# Mutations in a nanobody designed against dihydroneopterin aldolase

The target is dihydroneopterin aldolase from Nitrosomonas.

Target sequence: MDIIFLEAFRIKTLIGIYPWEKKIPQTIELNLEIGLPSKHDYLTDQIEDTLDYAQIVERIRAMLAEQHFSLLETLTENIAQMILTEFQSPWVKVNAAKLDVLDGVRKLGITIERGKRGQPHFS

Starting nanobody, numbered sequentially along the chain: QVQLQESGGGLVQPGGSLRLSCAASGSTFSGNIVGWYRQAPGKQREPVAISLSGGSADYAEPVKGRFTISRDNAQNKVYLQMNSLKPEDTAVYYCWLLRLRGRRESWGQGTQVTVSS

Predicted complex (target, then binder):
């Protein structure tokens, strides 16, 4: 299964359980691995024959502008489910982290994996 | 007991600058979340700037780009540099400490900032 990836995608959003976190946006960093549908043809050189990752980025921006999460777990689950259902990706891995929130810890976050990465055999 | 004491407030013209200081006793800023809140007349106290334990800082939208929070963990002090001040920034400014263990808040007494011609 072929994978499109987005690395170090930084975005400001309201995230967290503390009262101040509901009022002051924080920067999070996203790292995504997104499985392509099982059948595609890169040799056609046609945009409709592949997954439009620019639209995925814009959907994430829209989601985090409209909805604010308390937990990184919930934020990552919502991103994963949006990619699986709206872009019909068979599999996604979502990493989301807060930056420099604890002394001596550069990133604090979660990685989730959803969907099916494919079959081990062709027989 | 944790005590927080603010200083550096005063009267300033629009476009001016002030630097607020907060000193702590009974606890340290190192390892904890610290910040500044403000309360304008007739309004609820609101967060302005937050400094996370790891040194990351976040700001309320009305002050972004104009205010800077900083720490001196060795001297156990927190600062708020306020530039390009506007009449809307007029408020009592409070130092705030959240001790991560036990989720305990501590508040300073407040310092008045007045932005007026």
């Amino acid at each position: 299964m072929d994978i499109i990836f987005l690395e170090a995608f930084r975005i400001k959003t309201l995230i967290g359980i503390y009262p101040w976190e509901k009022k002051i946006p924080q920067t999070i960093e996203l790292n995504l691995e997104i499985g392509l549908p099982s059948k595609h043809d890169y040799l056609t050189d046609q945009i409709e024959d592949t997954l439009d990752y620019a639209q995925i980025v814009e959907r994430i921006r829209a989601m985090l502008a409209e909805q604010h999460f308390s937990l990184l777990e919930t934020l990552t689950e919502n991103i994963a489910q949006m990619i699986l259902t709206e872009f019909q990706s068979p599999w996604v891995k979502v990493n989301a982290a807060k930056l420099d929130v604890l002394d001596g810890v550069r990133k604090l976050g979660i990685t989730i994996e959803r969907g099916k990465r494919g079959q081990p055999h062709f027989s | 007991q944790v005590q927080l004491q603010e200083s550096g407030g005063g009267l300033v013209q629009p476009g001016g600058s002030l630097r607020l200081s907060c000193a702590a006793s009974g606890s340290t800023f190192s390892g904890n979340i610290v910040g500044w809140y403000r309360q304008a007349p007739g309004k609820q106290r609101e967060p302005v700037a937050i400094s996370l334990s790891g040194g990351s800082a976040d700001y309320a939208e009305p002050v972004k780009g104009r205010f800077t929070i900083s720490r001196d963990n060795a001297q156990n002090k927190v600062y708020l540099q306020m530039n390009s001040l506007k009449p809307e920034d007029t408020a009592v400014y409070y130092c705030w400490l959240l001790r991560l263990r036990g989720r305990r808040e501590s508040w300073g007494q407040g310092t008045q900032v007045t932005v007026s011609s």

All structures and binding outcomes described here are computational predictions, and none has been tested by experiment.

## Design 1: Asp58→Phe + Tyr59→Trp

When Asp58→Phe + Tyr59→Trp is put into the starting binder, predicted affinity for the target rises. In CDR2, Asp58 lies against target Gln26; Phe58 keeps that contact and also reaches target Trp20, whose indole is a natural partner for a nonpolar ring. Position 59 stays peripheral, with Tyr grazing target Ile24 and Pro25 and Trp grazing only Ile24. Nearby, binder Ser56 gains hydrogen bonds to the backbone of target Leu99 and Asp100. The contacts point toward Phe58, although this pair cannot separate the two mutations. This becomes the working design.

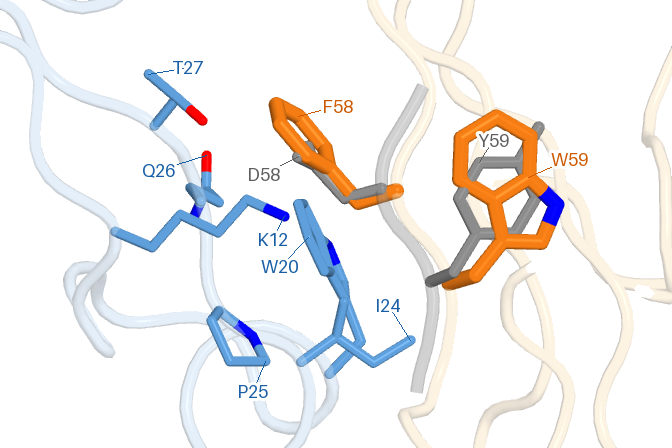
Asp58→Phe + Tyr59→Trp near target Trp20, Ile24, Pro25 and Gln26, with old side chains in gray, new ones in orange and target residues in blue. In every panel, a dashed line is a polar contact in that particular model; a bond that most other predictions lack is treated as absent in the text.

## Design 2: Gly55→Ala

Introducing Gly55→Ala is predicted to lower binding sharply. Gly55, in CDR2, makes a main-chain hydrogen bond with the backbone of target Asp100, whereas the Ala variant cannot be placed on the target with confidence. Glycine allows backbone angles that other residues resist, so even a methyl group may disturb the turn that presents this bond. The mutation is dropped.

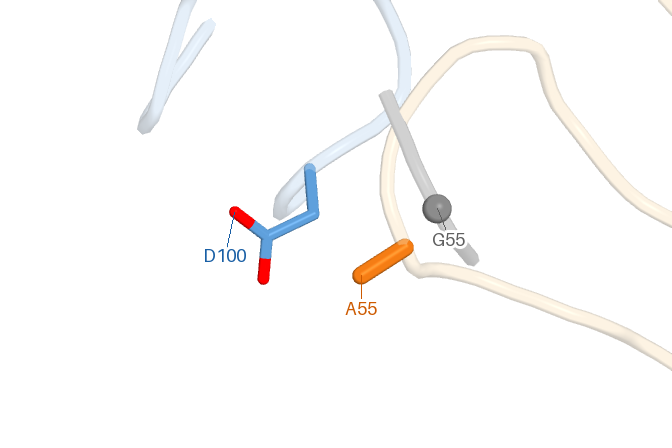
Gly55→Ala beside target Asp100.

## Design 3: Gly54→Arg

In silico, Gly54→Arg should greatly reduce affinity. Binder Gly54 only skims the target loop from Asp100 to Asp103, and with Arg no reliable complex emerges. The nearby aspartates might seem to invite a positive charge, but the result suggests that this CDR2 turn needs the small size or flexibility of glycine. Gly54 stays.

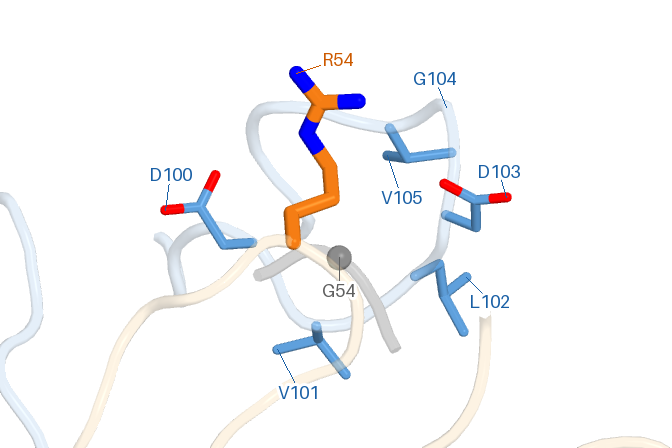
Gly54→Arg beside the target segment from Asp100 to Val105.

## Design 4: Leu52→Phe

When Leu52→Phe is introduced into the working design, modelled binding is severely weakened. Leu52, in CDR2, rests against target Trp20 and Val101, while the Phe variant has no dependable binding mode. Both side chains are hydrophobic, so the likely difficulty is shape: a broad, rigid ring may not fit between these neighbors. The mutation is not kept.

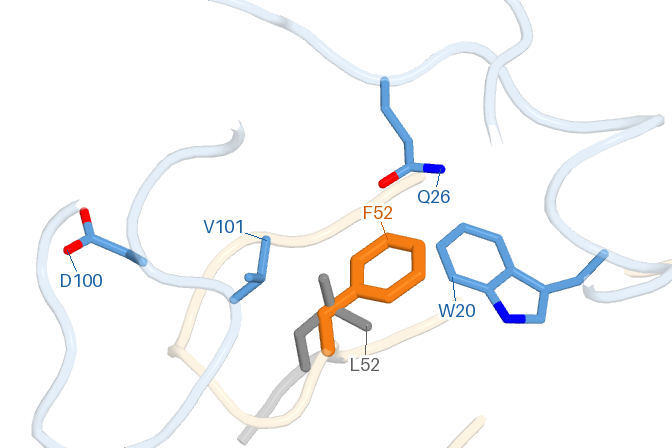
Leu52→Phe laid onto the earlier design's pose, near target Trp20 and Val101.

## Design 5: Ser56→Ala + Gly102→Glu

With Ser56→Ala + Gly102→Glu in the binder, predicted affinity rises. Ala56 gives up the serine's hydrogen bonds to the backbone of target Leu99 and Asp100, but retains the main-chain bond and packing with Asp100 and adds contact with Val101. Binder Phe58 also picks up target Thr27. Position 102 of the binder, in CDR3, has no consistent target contact as either Gly or Glu. A small nonpolar group may suit the surface near Val101, though an indirect contribution from Glu102 cannot be excluded. Both mutations enter the working design.

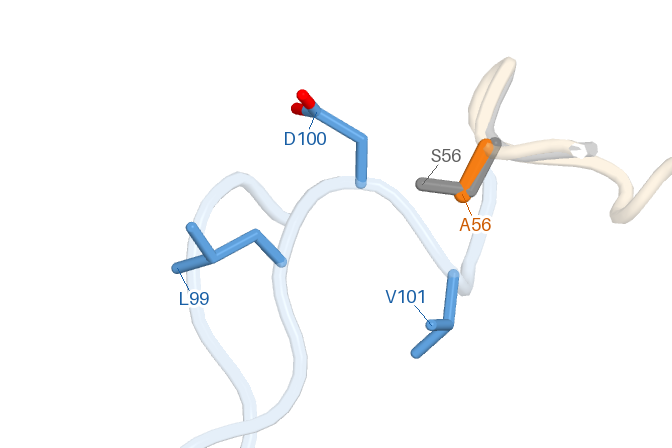
Ser56→Ala beside target Leu99, Asp100 and Val101.

## Design 6: Ala56→Glu + Leu100→Tyr

Introducing Ala56→Glu + Leu100→Tyr is expected to lower binding substantially. Glu56 preserves the main-chain bond and packing with target Asp100, but loses Val101 and brings a carboxylate next to an acidic residue. In CDR3, binder Tyr100 settles against target Leu102, which the leucine only brushes. Charge repulsion at position 56 is a plausible cause, but the tyrosine could also be costly despite its closer contact. Neither is retained.

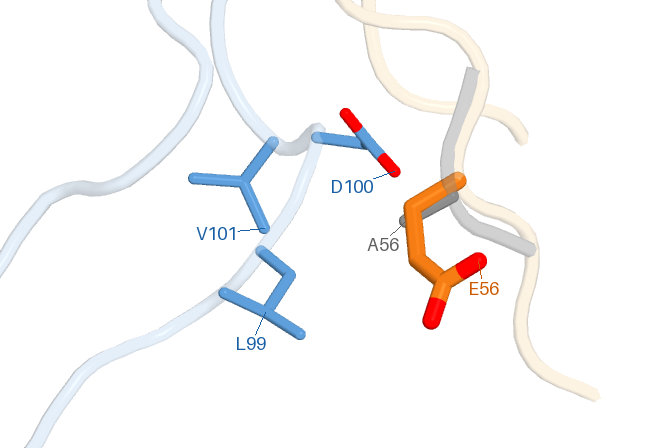
Ala56→Glu beside target Leu99, Asp100 and Val101.

## Design 7: Leu52→Met

In silico, Leu52→Met should raise affinity. Met52 contacts the same target residues as the leucine, Trp20 and Val101, while binder Phe58 trades its contact with target Thr27 for one with Val101. Methionine is hydrophobic, unbranched and flexible, so it may adapt to a space that Leu fills less well and that appears to exclude Phe. Met52 joins the working design.

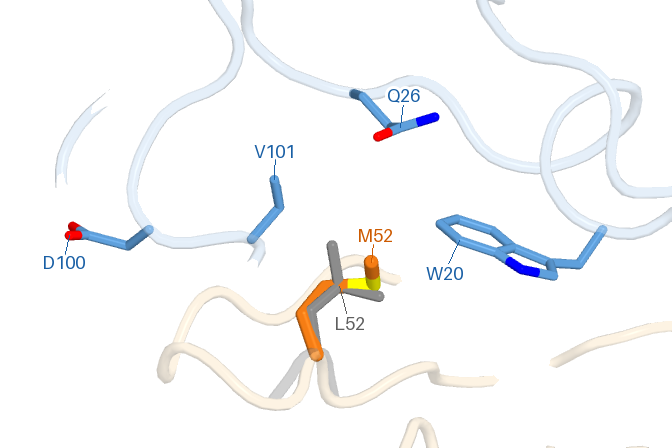
Leu52→Met near target Trp20 and Val101.

## Design 8: Ser53→Ala

When Ser53→Ala is introduced into the working design, predicted binding is essentially unchanged. The CDR2 serine's hydrogen bond to the backbone of target Asp103 disappears, as does the contact between binder Phe58 and target Val101. In exchange, binder Ala53 and Gly54 form main-chain hydrogen bonds with Val101. These changes may offset one another, and the hydroxyl appears dispensable. With no clear gain, Ser53 stays.

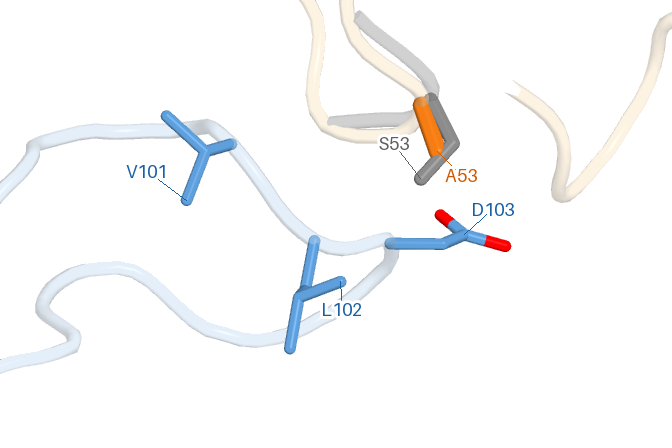
Ser53→Ala beside target Val101, Leu102 and Asp103.

## Design 9: Phe58→Gly + Leu100→His

Putting Phe58→Gly + Leu100→His into the binder makes predicted affinity fall. The ring that touches target Trp20, Gln26 and Val101 is gone, and Gly58 merely grazes target Ile24. Binder His100 now lies against target Tyr18 and hydrogen-bonds to it, where the leucine has only slight contact with Tyr18 and Leu102; binder Ile50 also gains target Ile24. The lost aromatic packing probably outweighs these additions, although neither mutation is isolated here. Both are discarded.

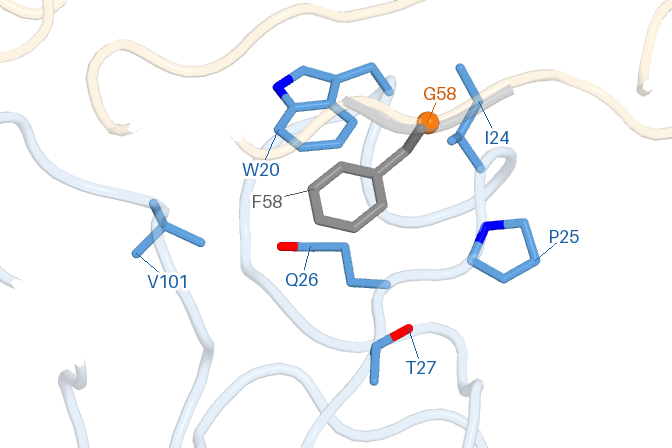
Phe58→Gly near target Trp20, Ile24, Gln26 and Val101.

## Design 10: Ser53→His

Introducing Ser53→His is predicted to lower binding markedly. Like the serine, His53 hydrogen-bonds to the backbone of target Asp103, and it adds packing against that residue. Binder Phe58 loses target Val101, but this also happens without penalty in design 8, so the contacts do not account for the drop. The tolerance of Ala but not His suggests a size limit at position 53. The working design is unchanged.

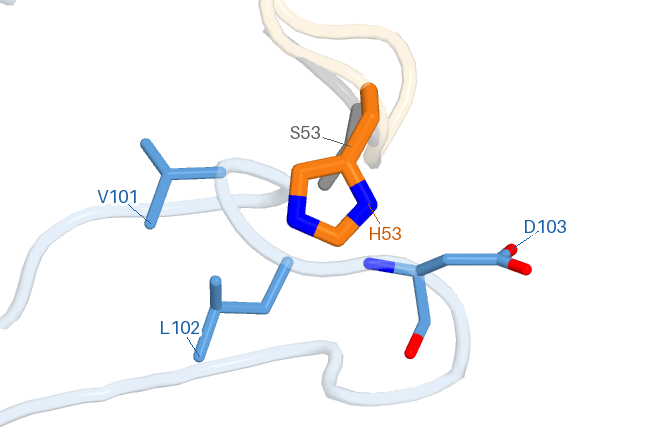
Ser53→His beside target Val101, Leu102 and Asp103.

## Design 11: Phe29→Leu + Ser53→Ala

In silico, Phe29→Leu + Ser53→Ala should not appreciably alter affinity. Binder position 29, in CDR1, makes no lasting target contact with either side chain. Ala53 loses the hydrogen bond to target Asp103 and this time only brushes Val101 to Asp103, while binder Phe58 again parts from Val101. The outcome matches Ser53→Ala alone, suggesting that Leu29 matters little and that the extra backbone bonds of design 8 are not essential. Neither mutation is adopted.

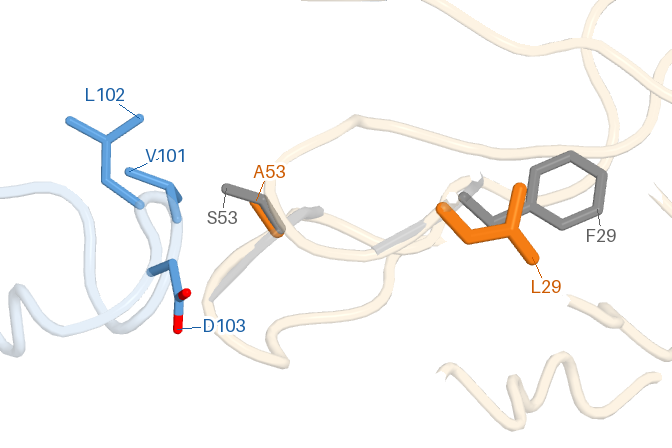
Phe29→Leu + Ser53→Ala, shown with target Val101, Leu102 and Asp103.

## Design 12: Trp59→Gly + Arg104→Glu

When Trp59→Gly + Arg104→Glu is introduced into the working design, computed binding stays about level. Binder position 59 skims target Ile24 and Pro25 with or without its indole, and neighboring Ala60 gains contact with Ile24. The charge reversal at binder position 104, in CDR3, involves no persistent target contact. Barring compensation, neither side chain contributes much, which supports Phe58 as the more important change in design 1. The pair is not carried forward.

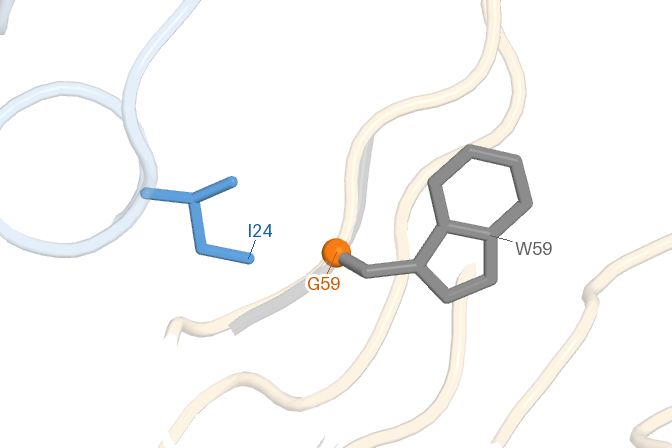
Trp59→Gly beside target Ile24.

## Design 13: Ile50→Ser + Gly54→Ser

With Ile50→Ser + Gly54→Ser in the binder, predicted affinity falls steeply. The nanobody adopts a different pose: Ser50, in CDR2, touches and hydrogen-bonds to target Thr85, whereas Ile50 lies against Trp20. Ser54 has no regular contact with the target. Removing hydrophobic cover from Trp20 or constraining the glycine turn could each destabilize the original arrangement, and the new bond is no evidence of a better site. Both mutations are dropped.

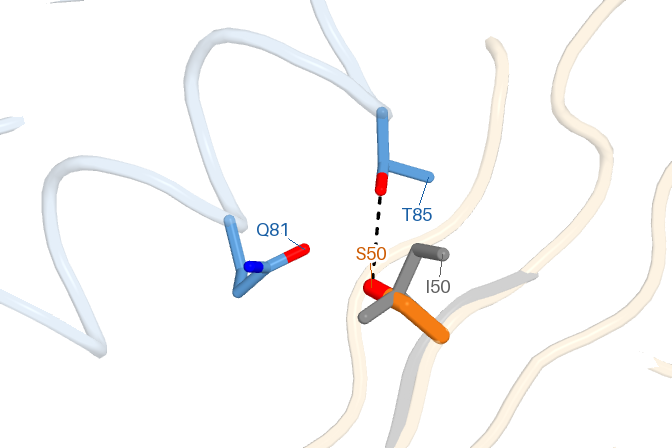
Ile50→Ser near target Gln81 and Thr85, with the old binder laid onto the new pose.

## Design 14: Gly54→Leu + Trp96→Val

Introducing Gly54→Leu + Trp96→Val is expected to lower binding drastically. No credible pose is found, so new contacts cannot be assigned. Leu54 adds bulk beside the target's Asp100 to Asp103 loop, while Val96 removes a CDR3 indole that rests on target Trp20. Since replacing Gly54 alone is damaging in design 3, this pair says little about Trp96 itself. Neither is kept.

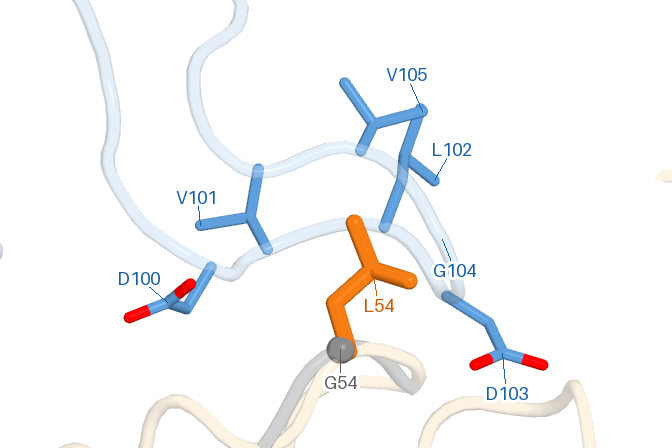
Gly54→Leu laid onto the earlier design's pose, beside target Asp100 to Val105.

## Design 15: Met52→Phe + Ala56→Arg

In silico, Met52→Phe + Ala56→Arg should cut affinity sharply. The working design meets target Trp20 and Val101 through Met52, and Asp100 through Ala56; the variant yields no trustworthy complex. Phe52 has the same effect alone in design 4 and may suffice to explain this. Arg56 could in principle pair with Asp100, but it brings no rescue, and its own effect is unknown. The working design stands.

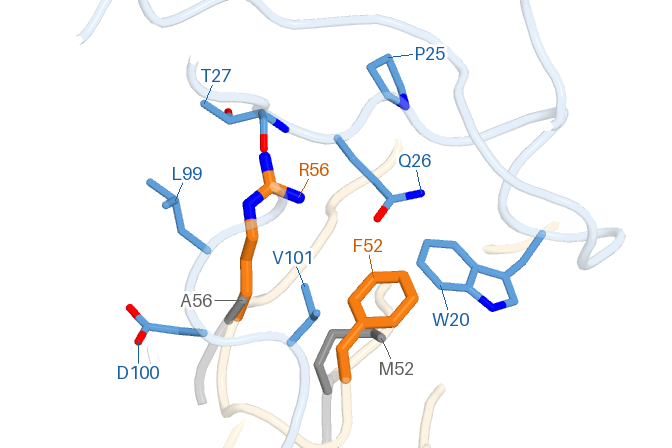
Met52→Phe + Ala56→Arg laid onto the earlier design's pose, near target Trp20, Asp100 and Val101.

## Design 16: Ser53→Tyr + Trp96→Tyr

When Ser53→Tyr + Trp96→Tyr is introduced into the working design, modelled binding is greatly weakened. Tyr53 lies against target Leu102 and Asp103 but lacks the serine's hydrogen bond, and Tyr96 still touches target Trp20. Binder Glu105 gains target Pro19, while Phe58 loses Val101. As with His53, added contact accompanies a poorer result, consistent with a ring being too large at position 53. The smaller aromatic at 96 may also contribute. Both are discarded.

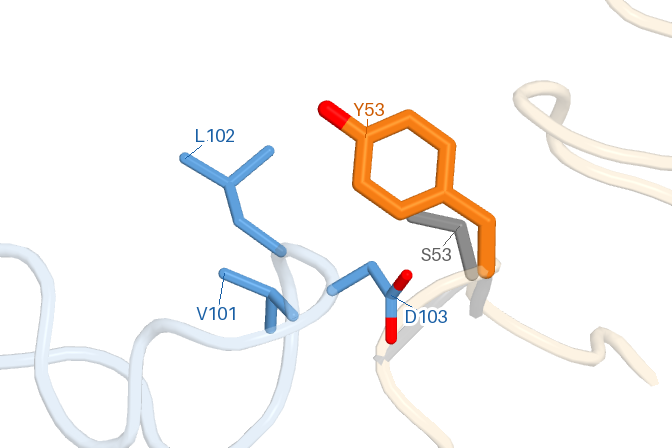
Ser53→Tyr beside target Val101, Leu102 and Asp103.

## Design 17: Phe58→Val

Putting Phe58→Val into the binder makes predicted affinity fall. Val58 retains target Trp20 and Gln26 but exchanges Val101 for Ile24, which binder Ala60 now also contacts. This single mutation shows that hydrophobic character alone does not replace Phe in the prediction. The longer, flatter ring probably covers this surface more fully than a short branched side chain. Phe58 stays.

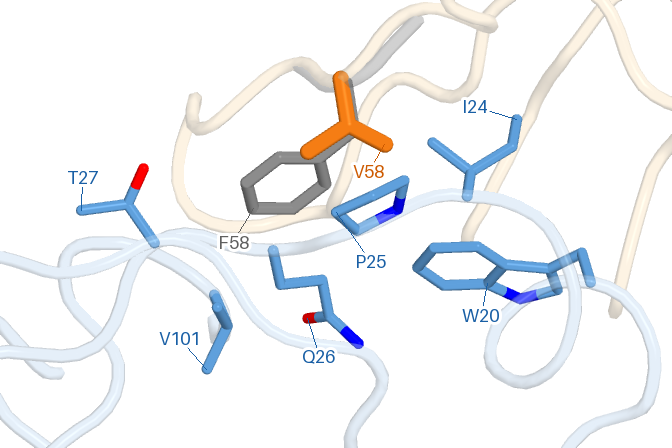
Phe58→Val near target Trp20, Ile24, Gln26 and Val101.

## Design 18: Ser53→Tyr + Gly54→Tyr

Introducing Ser53→Tyr + Gly54→Tyr is predicted to lower binding severely. Two large rings replace the serine that bonds to target Asp103 and the glycine that skims the same loop, and the binder no longer docks convincingly. Crowding of the CDR2 turn would fit the earlier results at both positions, though the separate effects are unresolved. The pair is not retained.

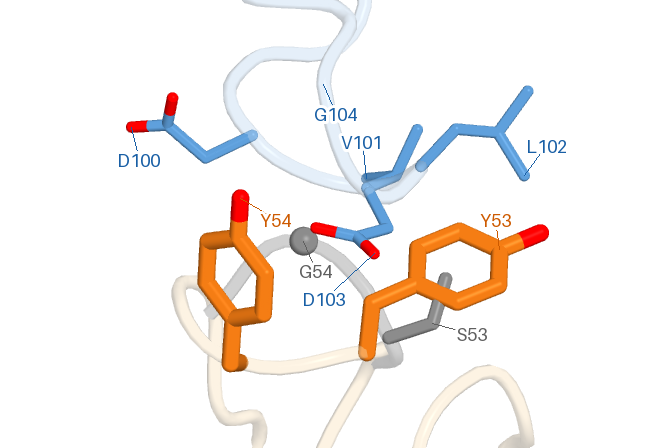
Ser53→Tyr + Gly54→Tyr laid onto the earlier design's pose, beside target Asp100 to Gly104.

## Design 19: Gly54→Asp + Phe58→Ile

In silico, Gly54→Asp + Phe58→Ile should greatly reduce affinity. The variant has no well-defined placement on the target. Ile58 removes the ring that meets target Trp20, Gln26 and Val101, and Asp54 adds a side chain and a negative charge near target Asp100 and Asp103. Because the similar Val58 preserves a pose, Asp54 is the likelier cause. Basic, polar and nonpolar replacements of Gly54 also fare badly, pointing to geometry more than charge. Neither mutation is adopted.

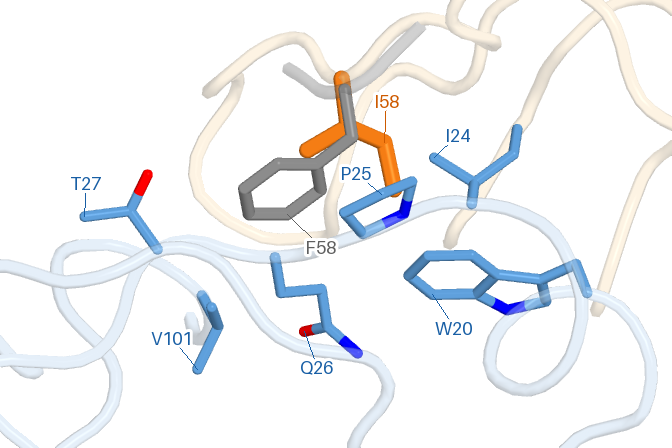
Phe58→Ile laid onto the earlier design's pose, near target Trp20, Gln26 and Val101.

## Final design

The best design overall is design 7, which carries Leu52→Met + Ser56→Ala + Asp58→Phe + Tyr59→Trp + Gly102→Glu. Its predicted binding is far better than that of the starting nanobody, although confidence in the modelled interface is only moderate.

Final sequence: QVQLQESGGGLVQPGGSLRLSCAASGSTFSGNIVGWYRQAPGKQREPVAISMSGGAAFWAEPVKGRFTISRDNAQNKVYLQMNSLKPEDTAVYYCWLLRLRERRESWGQGTQVTVSS

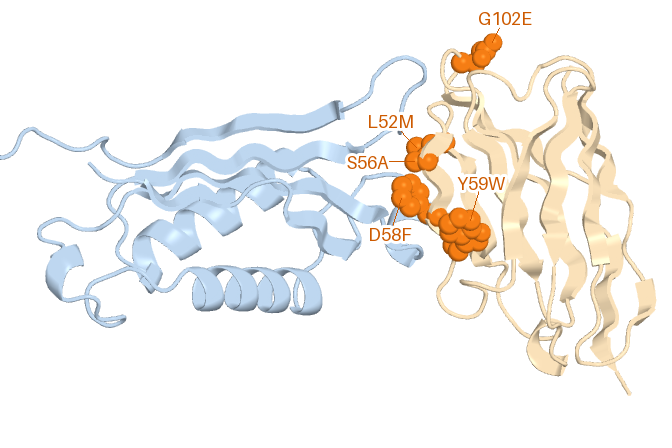
The whole final complex, with the target in pale blue, the binder in pale orange and side chains that differ from the start as orange spheres.

## What the predictions favor

The predictions favor a nonpolar surface around target Trp20, supplied by binder Pro47, Ile50, Met52, Phe58 and Trp96. Position 52 does best with flexible Met and position 58 with aromatic Phe, both of which also reach target Val101. Framework Pro47 additionally meets target Lys23 and Ile24, and CDR3 Leu98 meets Tyr18. Binder Lys64 remains near the like-charged target Lys12, a possible liability that is untested.

Along the target loop from Asp100 to Asp103, the predictions favor small binder residues that let the backbones approach: Ser or Ala at 53, Gly at 54 and 55, and Ala at 56. Gly55 and Ala56 make main-chain hydrogen bonds with target Asp100. Binder positions 29, 59, 102 and 104 have little or no target contact and appear more permissive.

The changes to avoid are Phe at 52, a ring at 53, replacement of either glycine and a smaller side chain at 58. Long charged residues at 56 and substitutions at 50 or 96 also accompany poor predictions, but only in combination with other mutations.